# Side-chain replacements in a nanobody against a BlaI/MecI/CopY family regulator

The target was a BlaI/MecI/CopY family transcriptional regulator from an unclassified Acutalibacter. The site combined a helical surface, rich in charged side chains, with neighbouring strands that presented aromatic and aliphatic groups.

Target sequence: MQEYLLSKAEEKVMIFLWEQDRPLSVLEMLEAWENVGGKSWTDNYMRAIVRSLEDKGALEFHDLDHRGSRYARRFRPTFSKREYFTYLAKRSGVKVSEMVEVEAVAMAQKGDREGMQALIHELEAIIEEYRTRGEDAR

Starting nanobody (VHH) sequence: ELQLVESGGGLVQAGGSLTVSCAASGRSLSKALMGWSRQAPGKERELVAVIDHRGISLYADTVKGRFTISRDNAKNTLYLQMNSLKPEDTAMYYCAAEDEGSGELAYWGQGTQVTVSG

Structure prediction before any mutation:
């Protein structure tokens, strides 16, 4: 995974795109951005952000938005939200296990027994998936 | 002012190969999406292939595996190498370019005729 230095605006766009979970053109981004109560950005501003993200390798051309006789580029993220925030934690010297511990402590302090059991279940599922990937051919 | 000029069209036998070119002038298109479309007599214009500034390309299913799009940014030129040509590939071939910053293919050339006989 490449190292990424994202601006605040760039990070907001990436988070938005991860939530949309499909490739989008700039026009589709602007439409969906407005629909989820996002900031009303101009076409030119969004294009500049998308261009910067593409230059950084955070977005890539995937397919075309075809509307009648018009064709526009669609983009998708090249890495996941989980990969990005794991990268940020690593760069800052924070281990993923430390972040999990903070959450577990918070749940214990609140007496959130159901939350704790859900966390354990999720961690077990992740460990099992990772063990399976380590046993399979790459 | 941007101009797109196609060349290299002509008559070719079925199974043959042909390369068409598109020279752009008036401004650099090094960061623009570029592509080829075609229009056969009595048919609507069909997108054939596109290529972005990083070299990522997409092809219509009807030409995939037979056609190759490429670009030379230093020469501001787009190419389409057409192999295993079929009579159905007979069409006027148009070069297209994105208006930089628009995200849409907005400029079109006047076309070059490709005729596949047999």
């Amino acid at each position: 995974m490449q190292e990424y230095l994202l601006s605040k605006a760039e990070e907001k766009v990436m988070i938005f795109l991860w939530e949309q979970d499909r490739p989008l053109s700039v026009l589709e981004m602007l439409e969906a951005w407005e629909n989820v109560g996002g900031k009303s950005w101009t076409d030119n501003y969004m294009r500049a952000i998308v261009r910067s993200l593409e230059d950084k390798g955070a977005l890539e051309f995937h397919d075309l938005d075809h509307r009648g006789s018009r064709y526009a580029r669609r983009f998708r993220p090249t890495f996941s939200k989980r990969e990005y925030f794991t990268y940020l934690a690593k760069r800052s010297g924070v281990k993923v296990s430390e972040m999990v511990e903070v959450e577990a402590v918070a749940m214990a302090q609140k007496g959130d027994r159901e939350g704790m059991q859900a966390l354990i279940h999720e961690l077990e599922a992740i460990i099992e998936e990772y063990r399976t990937r380590g046993e399979d051919a790459r | 002012e941007l101009q797109l000029v196609e060349s290299g069209g002509g008559l070719v036998q079925a199974g043959g190969s042909l390369t068409v070119s598109c020279a752009a002038s008036g401004r650099s298109l090094s960061k623009a999406l570029m592509g080829w479309s075609r229009q056969a007599p009595g048919k609507e214009r069909e997108l054939v292939a596109v290529i972005d500034h990083r070299g990522i390309s997409l092809y219509a299913d009807t030409v995939k595996g037979r056609f190759t799009i490429s670009r030379d940014n230093a020469k501001n030129t787009l190419y389409l190498q057409m192999n295993s040509l079929k009579p159905e590939d007979t069409a006027m071939y148009y070069c297209a370019a994105e208006d930089e910053g628009s995200g849409e293919l907005a400029y079109w050339g006047q076309g070059t005729q490709v005729t596949v006989s047999g």

Residues are numbered sequentially along each chain, without an antibody numbering scheme. All structures and binding outcomes described here came from computational prediction, and none was measured. Each design was made from the best design so far, initially the starting nanobody.

## R54N and L105D

Binder R54, in CDR2, formed a hydrogen bond to the backbone of target E54. Binder L105, in CDR3, lay against target Y71 and shared a main-chain hydrogen bond with it. They were replaced by asparagine and aspartate, respectively.

Predicted binding moved sharply downward, and the pair was dropped. The variant could not be placed reliably on the target. Asparagine may have been too short to reach the backbone, or aspartate too polar beside an aromatic ring, but the effects were not separated.

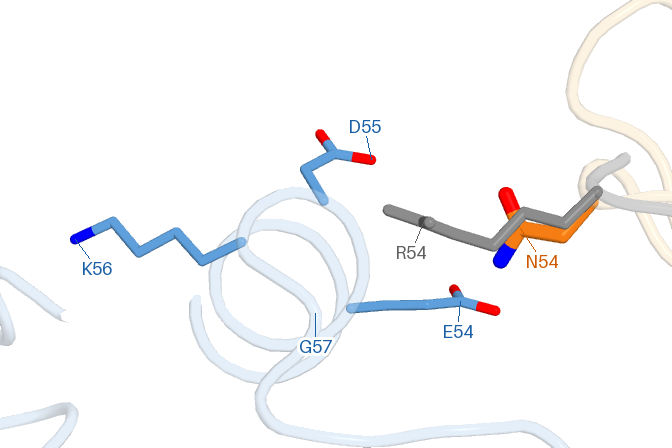
R54N overlaid on the earlier design's pose near target E54 and D55, with the old side chain gray, the new one orange and target residues blue. Each close-up shows one of several predicted models, with close polar atoms joined by dashes; the discussion ignores those that don't recur across predictions.

## H53W

Binder H53, which rested against target E54, was replaced by the larger tryptophan. Following this CDR2 replacement, the complex showed impaired binding in the prediction, and histidine stayed. No dependable arrangement of the chains emerged. The bulky indole may have fitted poorly on this charged stretch of helix.

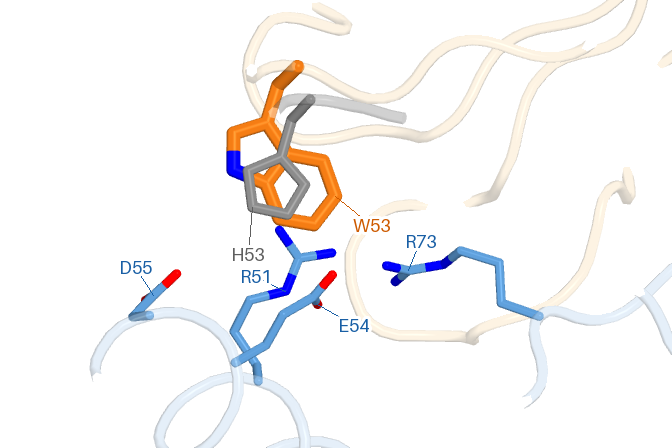
H53W beside target R51, E54, D55 and R73.

## R54L and E98R

Leucine replaced binder R54, the hydrogen-bond partner of the target E54 backbone. Arginine replaced binder E98, which formed a salt bridge from CDR3 to target R73.

The interface was predicted to be far less stable, and neither replacement was kept. The new contacts were uncertain. Leucine cannot donate a side-chain hydrogen bond, and an arginine facing target R73 would be expected to repel it, so either change could have contributed.

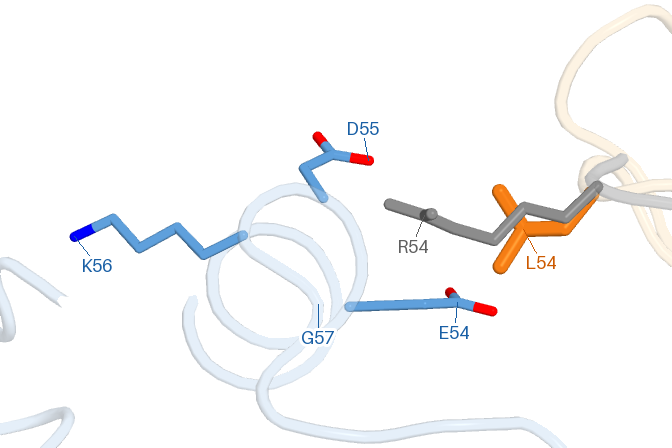
R54L overlaid on the earlier design's pose near target E54, D55, K56 and G57.

## V50L

Binder V50, in CDR2, sat against target F61 and L64. Its replacement by leucine preserved the hydrophobic character and added one carbon.

Predicted binding trailed far behind that of the best design so far, and valine was retained. Although the variant's position was unresolved, the result suggested a close fit in which shape mattered as well as hydrophobicity.

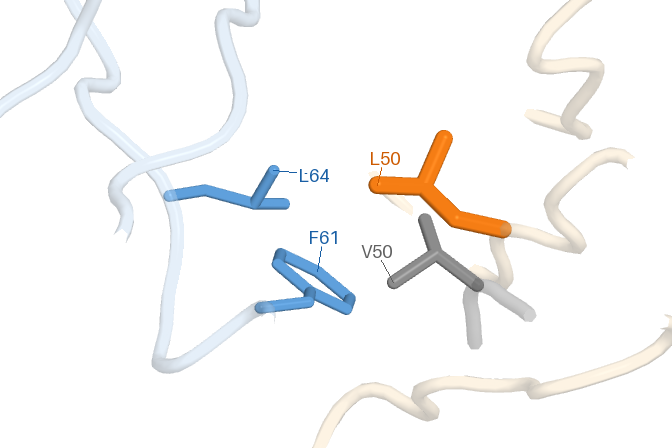
V50L beside target F61 and L64.

## L33E

Glutamate replaced binder L33, a CDR1 residue in contact with target F61 and R73. The variant was a worse predicted binder than the best design so far and was set aside.

A salt bridge to target R73 was chemically conceivable, but there was no reliable structure to support one. Placing a carboxylate against the phenylalanine ring probably cost more than any attraction returned.

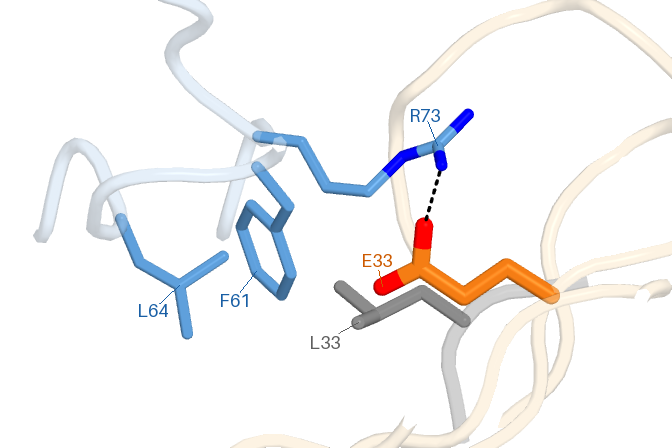
L33E with target F61, L64 and R73.

## D52F

Binder D52, in CDR2, touched target F61 and lay near the like charge of target E54. It was replaced by the neutral, aromatic phenylalanine.

Per the model, binding fell steeply, so aspartate remained. The prediction gave no clear docking geometry. Any relief of charge repulsion may have been outweighed by the difficulty of fitting a ring into the space of a short side chain.

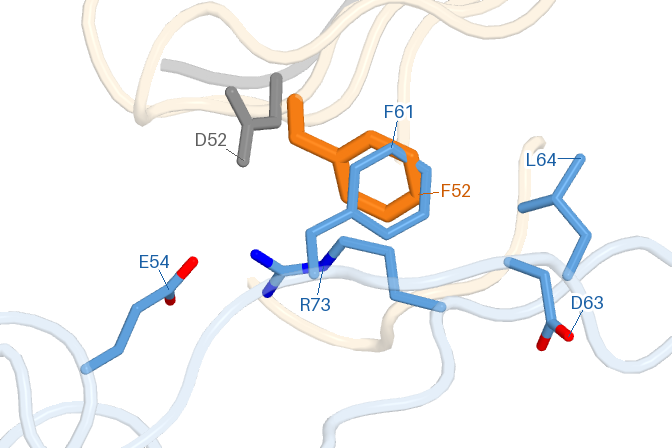
D52F overlaid on the earlier design's pose, with target E54, F61 and R73.

## E98Y

Tyrosine replaced binder E98, the salt-bridge partner of target R73. The modelled complex showed impaired binding, and the replacement was discarded.

The tyrosine's contacts could not be assigned with confidence. Loss of the charge pair was the simplest explanation, and it also fitted the earlier design containing E98R.

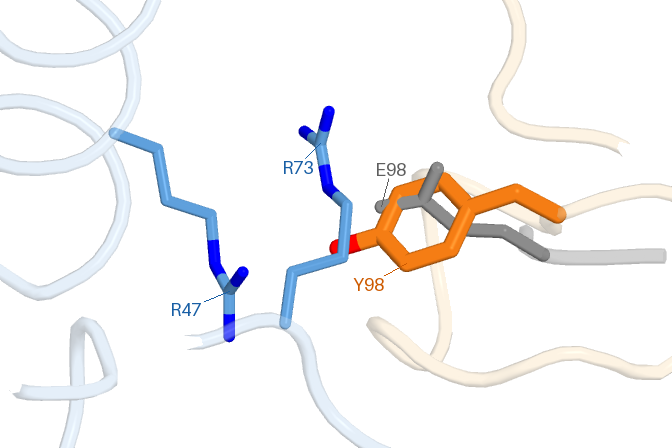
E98Y near target R47 and R73.

## L58S and S102H

Binder L58, which lay across target F61 and D63, became serine. Binder S102, in CDR3 and linked to target R47 by a backbone hydrogen bond, became histidine.

The computed interface was less stable, and the pair was not carried forward. No trustworthy placement was obtained. Serine would have covered less of target F61 than leucine did, although a contribution from the histidine could not be excluded.

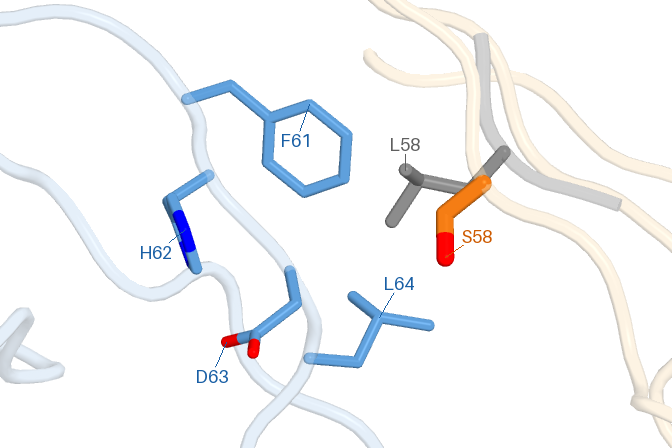
L58S beside target F61, H62, D63 and L64.

## K31E

Binder K31, in CDR1, only grazed target R51. Replacement by glutamate reversed its charge. Predicted binding fell far short of that of the best design so far, and lysine was kept.

The variant had no well-defined position, and the slight original contact did not explain so large a loss. Repulsion from target E54 and D55, on the same helix, was one possibility.

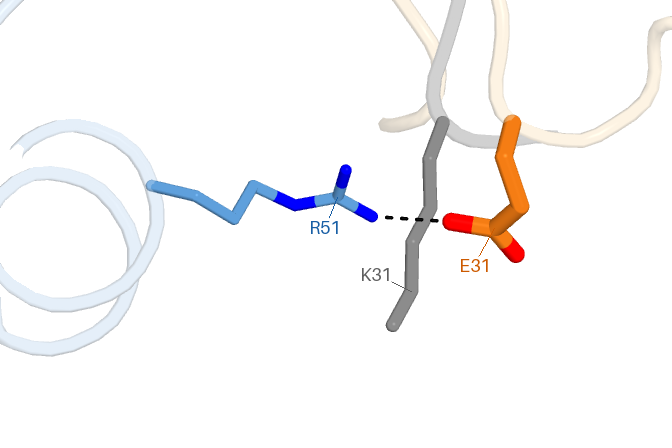
K31E near target R51.

## L33Y and I56R

Binder L33, against target F61 and R73, was replaced by tyrosine. Binder I56, a CDR2 residue that also touched target F61, was replaced by arginine.

This variant was predicted to be a poorer binder, so the starting nanobody remained the best design so far. The new interface was ill-defined. Tyrosine may have crowded the packing around target F61, but its effect was not isolated from that of the arginine.

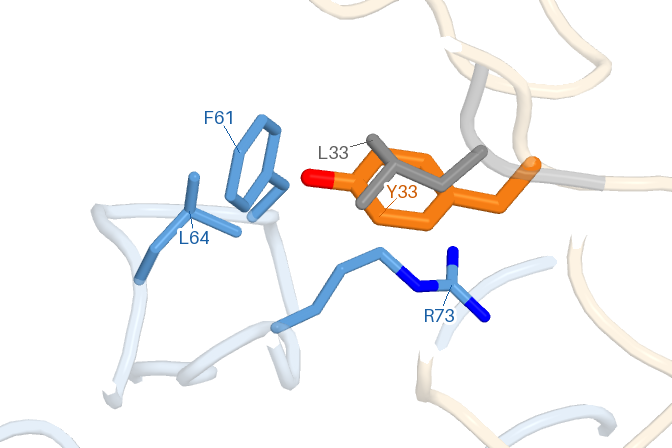
L33Y with target F61, L64 and R73.

## E100R and E104D

In CDR3, binder E100 formed a salt bridge with target R51, and binder E104 leaned on target A72. The former became arginine and the latter aspartate.

Modelled binding moved downward, and both glutamates were retained. With the geometry uncertain, the cause could only be inferred. Arginine would have set a positive charge against target R51, while aspartate would have shortened the reach toward the strand.

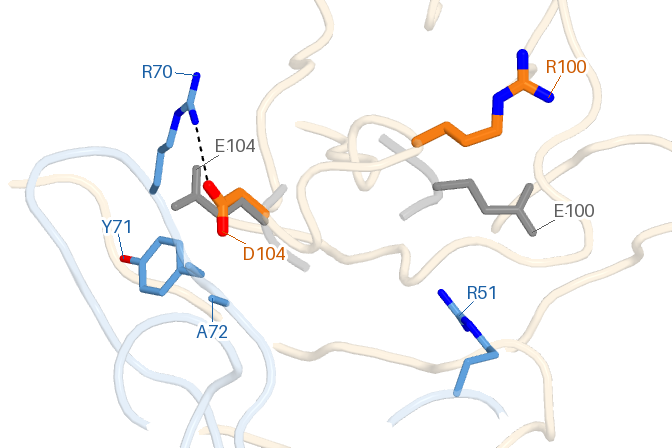
E100R and E104D with target R51, R70, Y71 and A72.

## S102R

Binder S102, with its backbone hydrogen bond to target R47, was replaced by arginine. Following this replacement, the complex showed improved predicted binding, and the variant became the best design so far.

Binder R102 preserved the hydrogen bond and formed a salt bridge with target D43. It also approached the like charge of target R47, but the attraction within reach of the longer side chain apparently outweighed that cost.

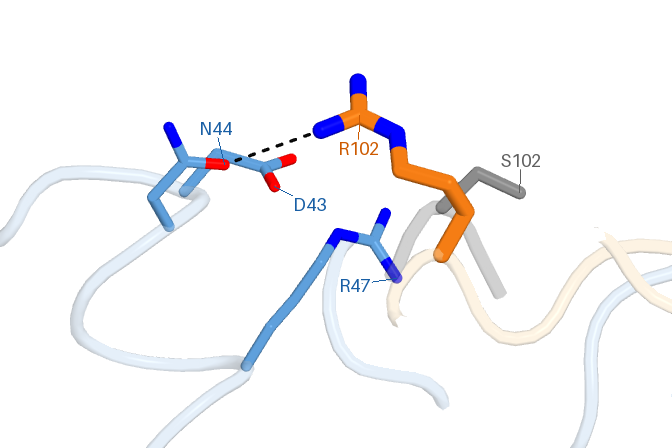
S102R beside target D43, N44 and R47.

## I56K and R102Y

Lysine replaced binder I56, which touched target F61. Tyrosine replaced the newly introduced binder R102, which engaged target D43 and R47. The interface was predicted to be more stable, and both replacements were carried forward.

Binder K56 still lay against target F61, presumably through its methylene groups. Binder Y102 gave up the arginine's interactions, settled among target V50, R51, E54, R73 and F75, and formed a hydrogen bond to E54. Backbone hydrogen bonds appeared from binder K31, E100 and G101 to target R73, R51 and R47, respectively, while that between binder G103 and target R73 disappeared. Burial of a ring between helix and strand was a plausible source of the gain, though neither replacement was examined alone.

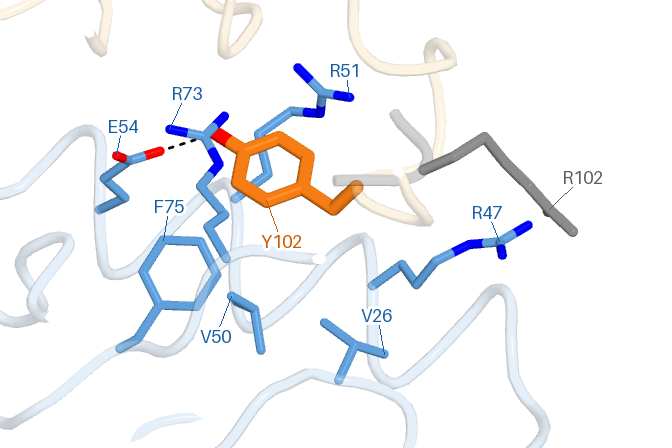
R102Y among target V26, R47, V50, R51, E54, R73 and F75.

## G103F

Binder G103, now in only marginal contact with target Y71 and A72, was replaced by phenylalanine. Predicted binding surpassed that of the best design so far, and the variant took its place.

Binder F103 nestled among target V26, R47, V50, R51, R73 and F75 and restored the main-chain hydrogen bond to R73. It occupied much the same pocket as binder Y102 had, and the tyrosine shifted from target R51 to R47. In CDR2, H53 exchanged its packing against target E54 for a hydrogen bond, R54 gained a salt bridge to that glutamate, and D52 no longer lay close to it. The pocket's nonpolar groups and arginine stems probably suited a phenyl ring, and the polar adjustments may have added to the benefit.

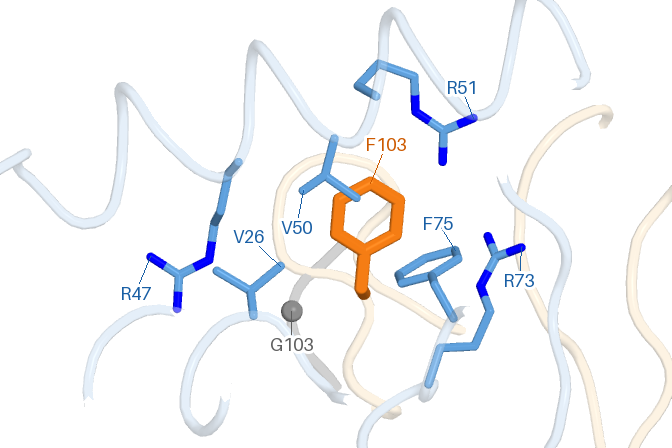
G103F, with the old binder overlaid on the new pose, among target V26, R47, V50, R51, R73 and F75.

## K31R

By this stage, binder K31 formed a salt bridge with target D55 and a backbone hydrogen bond to target R73. It was replaced by arginine. The variant was predicted to be about as good a binder as the best design so far, and lysine stayed.

Binder R31 kept both interactions and added packing against target R51 and D55. However, its charge lay close to that of target R51, and binder F103 lost contact with target R47. These gains and losses may have cancelled.

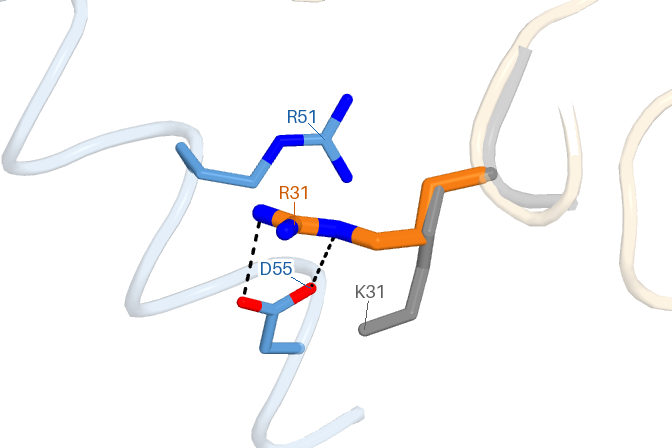
K31R beside target R51 and D55.

## L33D and Y102V

Aspartate replaced binder L33, still against target F61 and R73, and valine replaced binder Y102, which rested on target R47. Computed binding dropped sharply, and the pair was rejected.

No credible bound arrangement was found. A charge beside target F61 was a likely liability, consistent with L33E, but removal of the tyrosine ring could also have mattered.

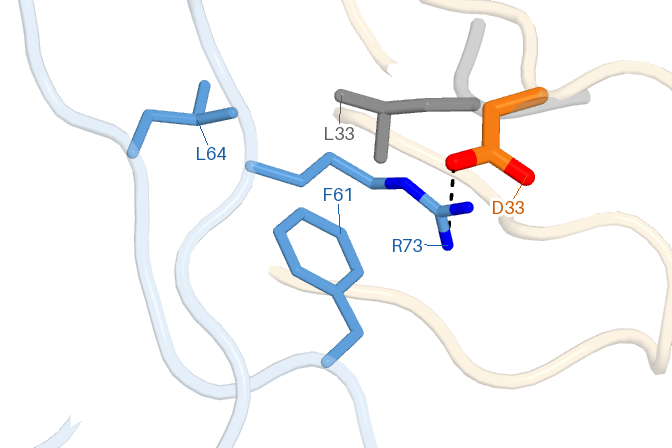
L33D with target F61, L64 and R73.

## G101E

Binder G101, which by now only brushed target R47, was replaced by glutamate. The complex showed essentially unchanged binding in the prediction, and glycine was retained.

Binder E101 remained just as peripheral, while binder L33 lost its contact with target R73. The carboxylate formed no salt bridge with the nearby target arginines, which may explain why it added nothing.

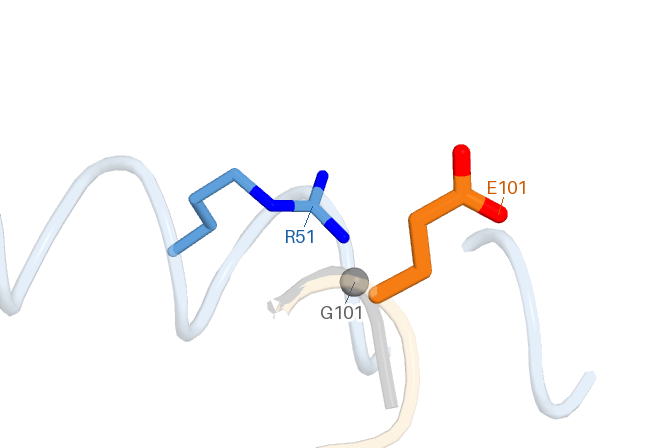
G101E near target R51.

## The resulting design

The best design overall carried I56K, S102Y (reached by way of arginine) and G103F. It was predicted to bind far better than the starting nanobody, and its interface was modelled with confidence.

Final sequence: ELQLVESGGGLVQAGGSLTVSCAASGRSLSKALMGWSRQAPGKERELVAVIDHRGKSLYADTVKGRFTISRDNAKNTLYLQMNSLKPEDTAMYYCAAEDEGYFELAYWGQGTQVTVSG

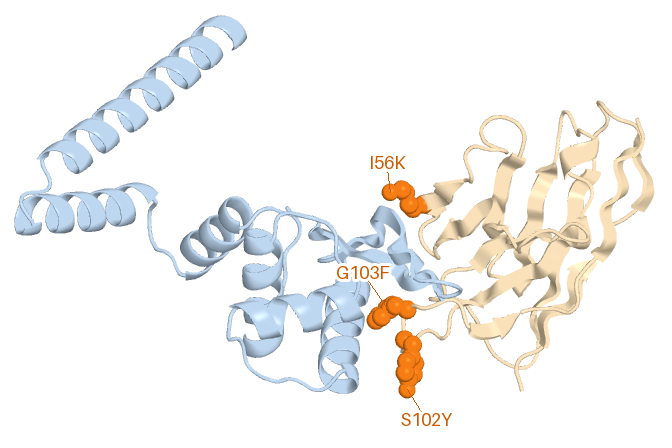
The final complex, with the target pale blue, the binder pale orange and the side chains changed by I56K, S102Y and G103F as orange spheres.

## What this target wanted from a binder

The predictions favored an aromatic ring in the pocket around target V50, R51, R73 and F75. Binder F103 supplied it, with Y102 alongside on target R47. Main-chain hydrogen bonds from binder F103 and L105 to target R73 and Y71 tied CDR3 to the strand, and framework L47 also covered Y71.

Around target F61, they favored compact aliphatic side chains: binder L33, V50 and, less certainly, L58, together with the short D52. Lysine was accommodated at binder position 56. Added bulk at 50 or 52 and an acid at 33 were changes to avoid.

At the charged surface, they favored complementary partners: a positive side chain at binder 31 for target D55, binder H53 and R54 for target E54, and glutamates at binder 98 and 104 for target R73 and R70. Single replacements argued against glutamate at 31, tryptophan at 53 and removal of the charge at 98, whereas support for binder R54 and E104 rested on modelled contacts and paired replacements. An added charge that found no partner, as at binder 101, brought no predicted benefit.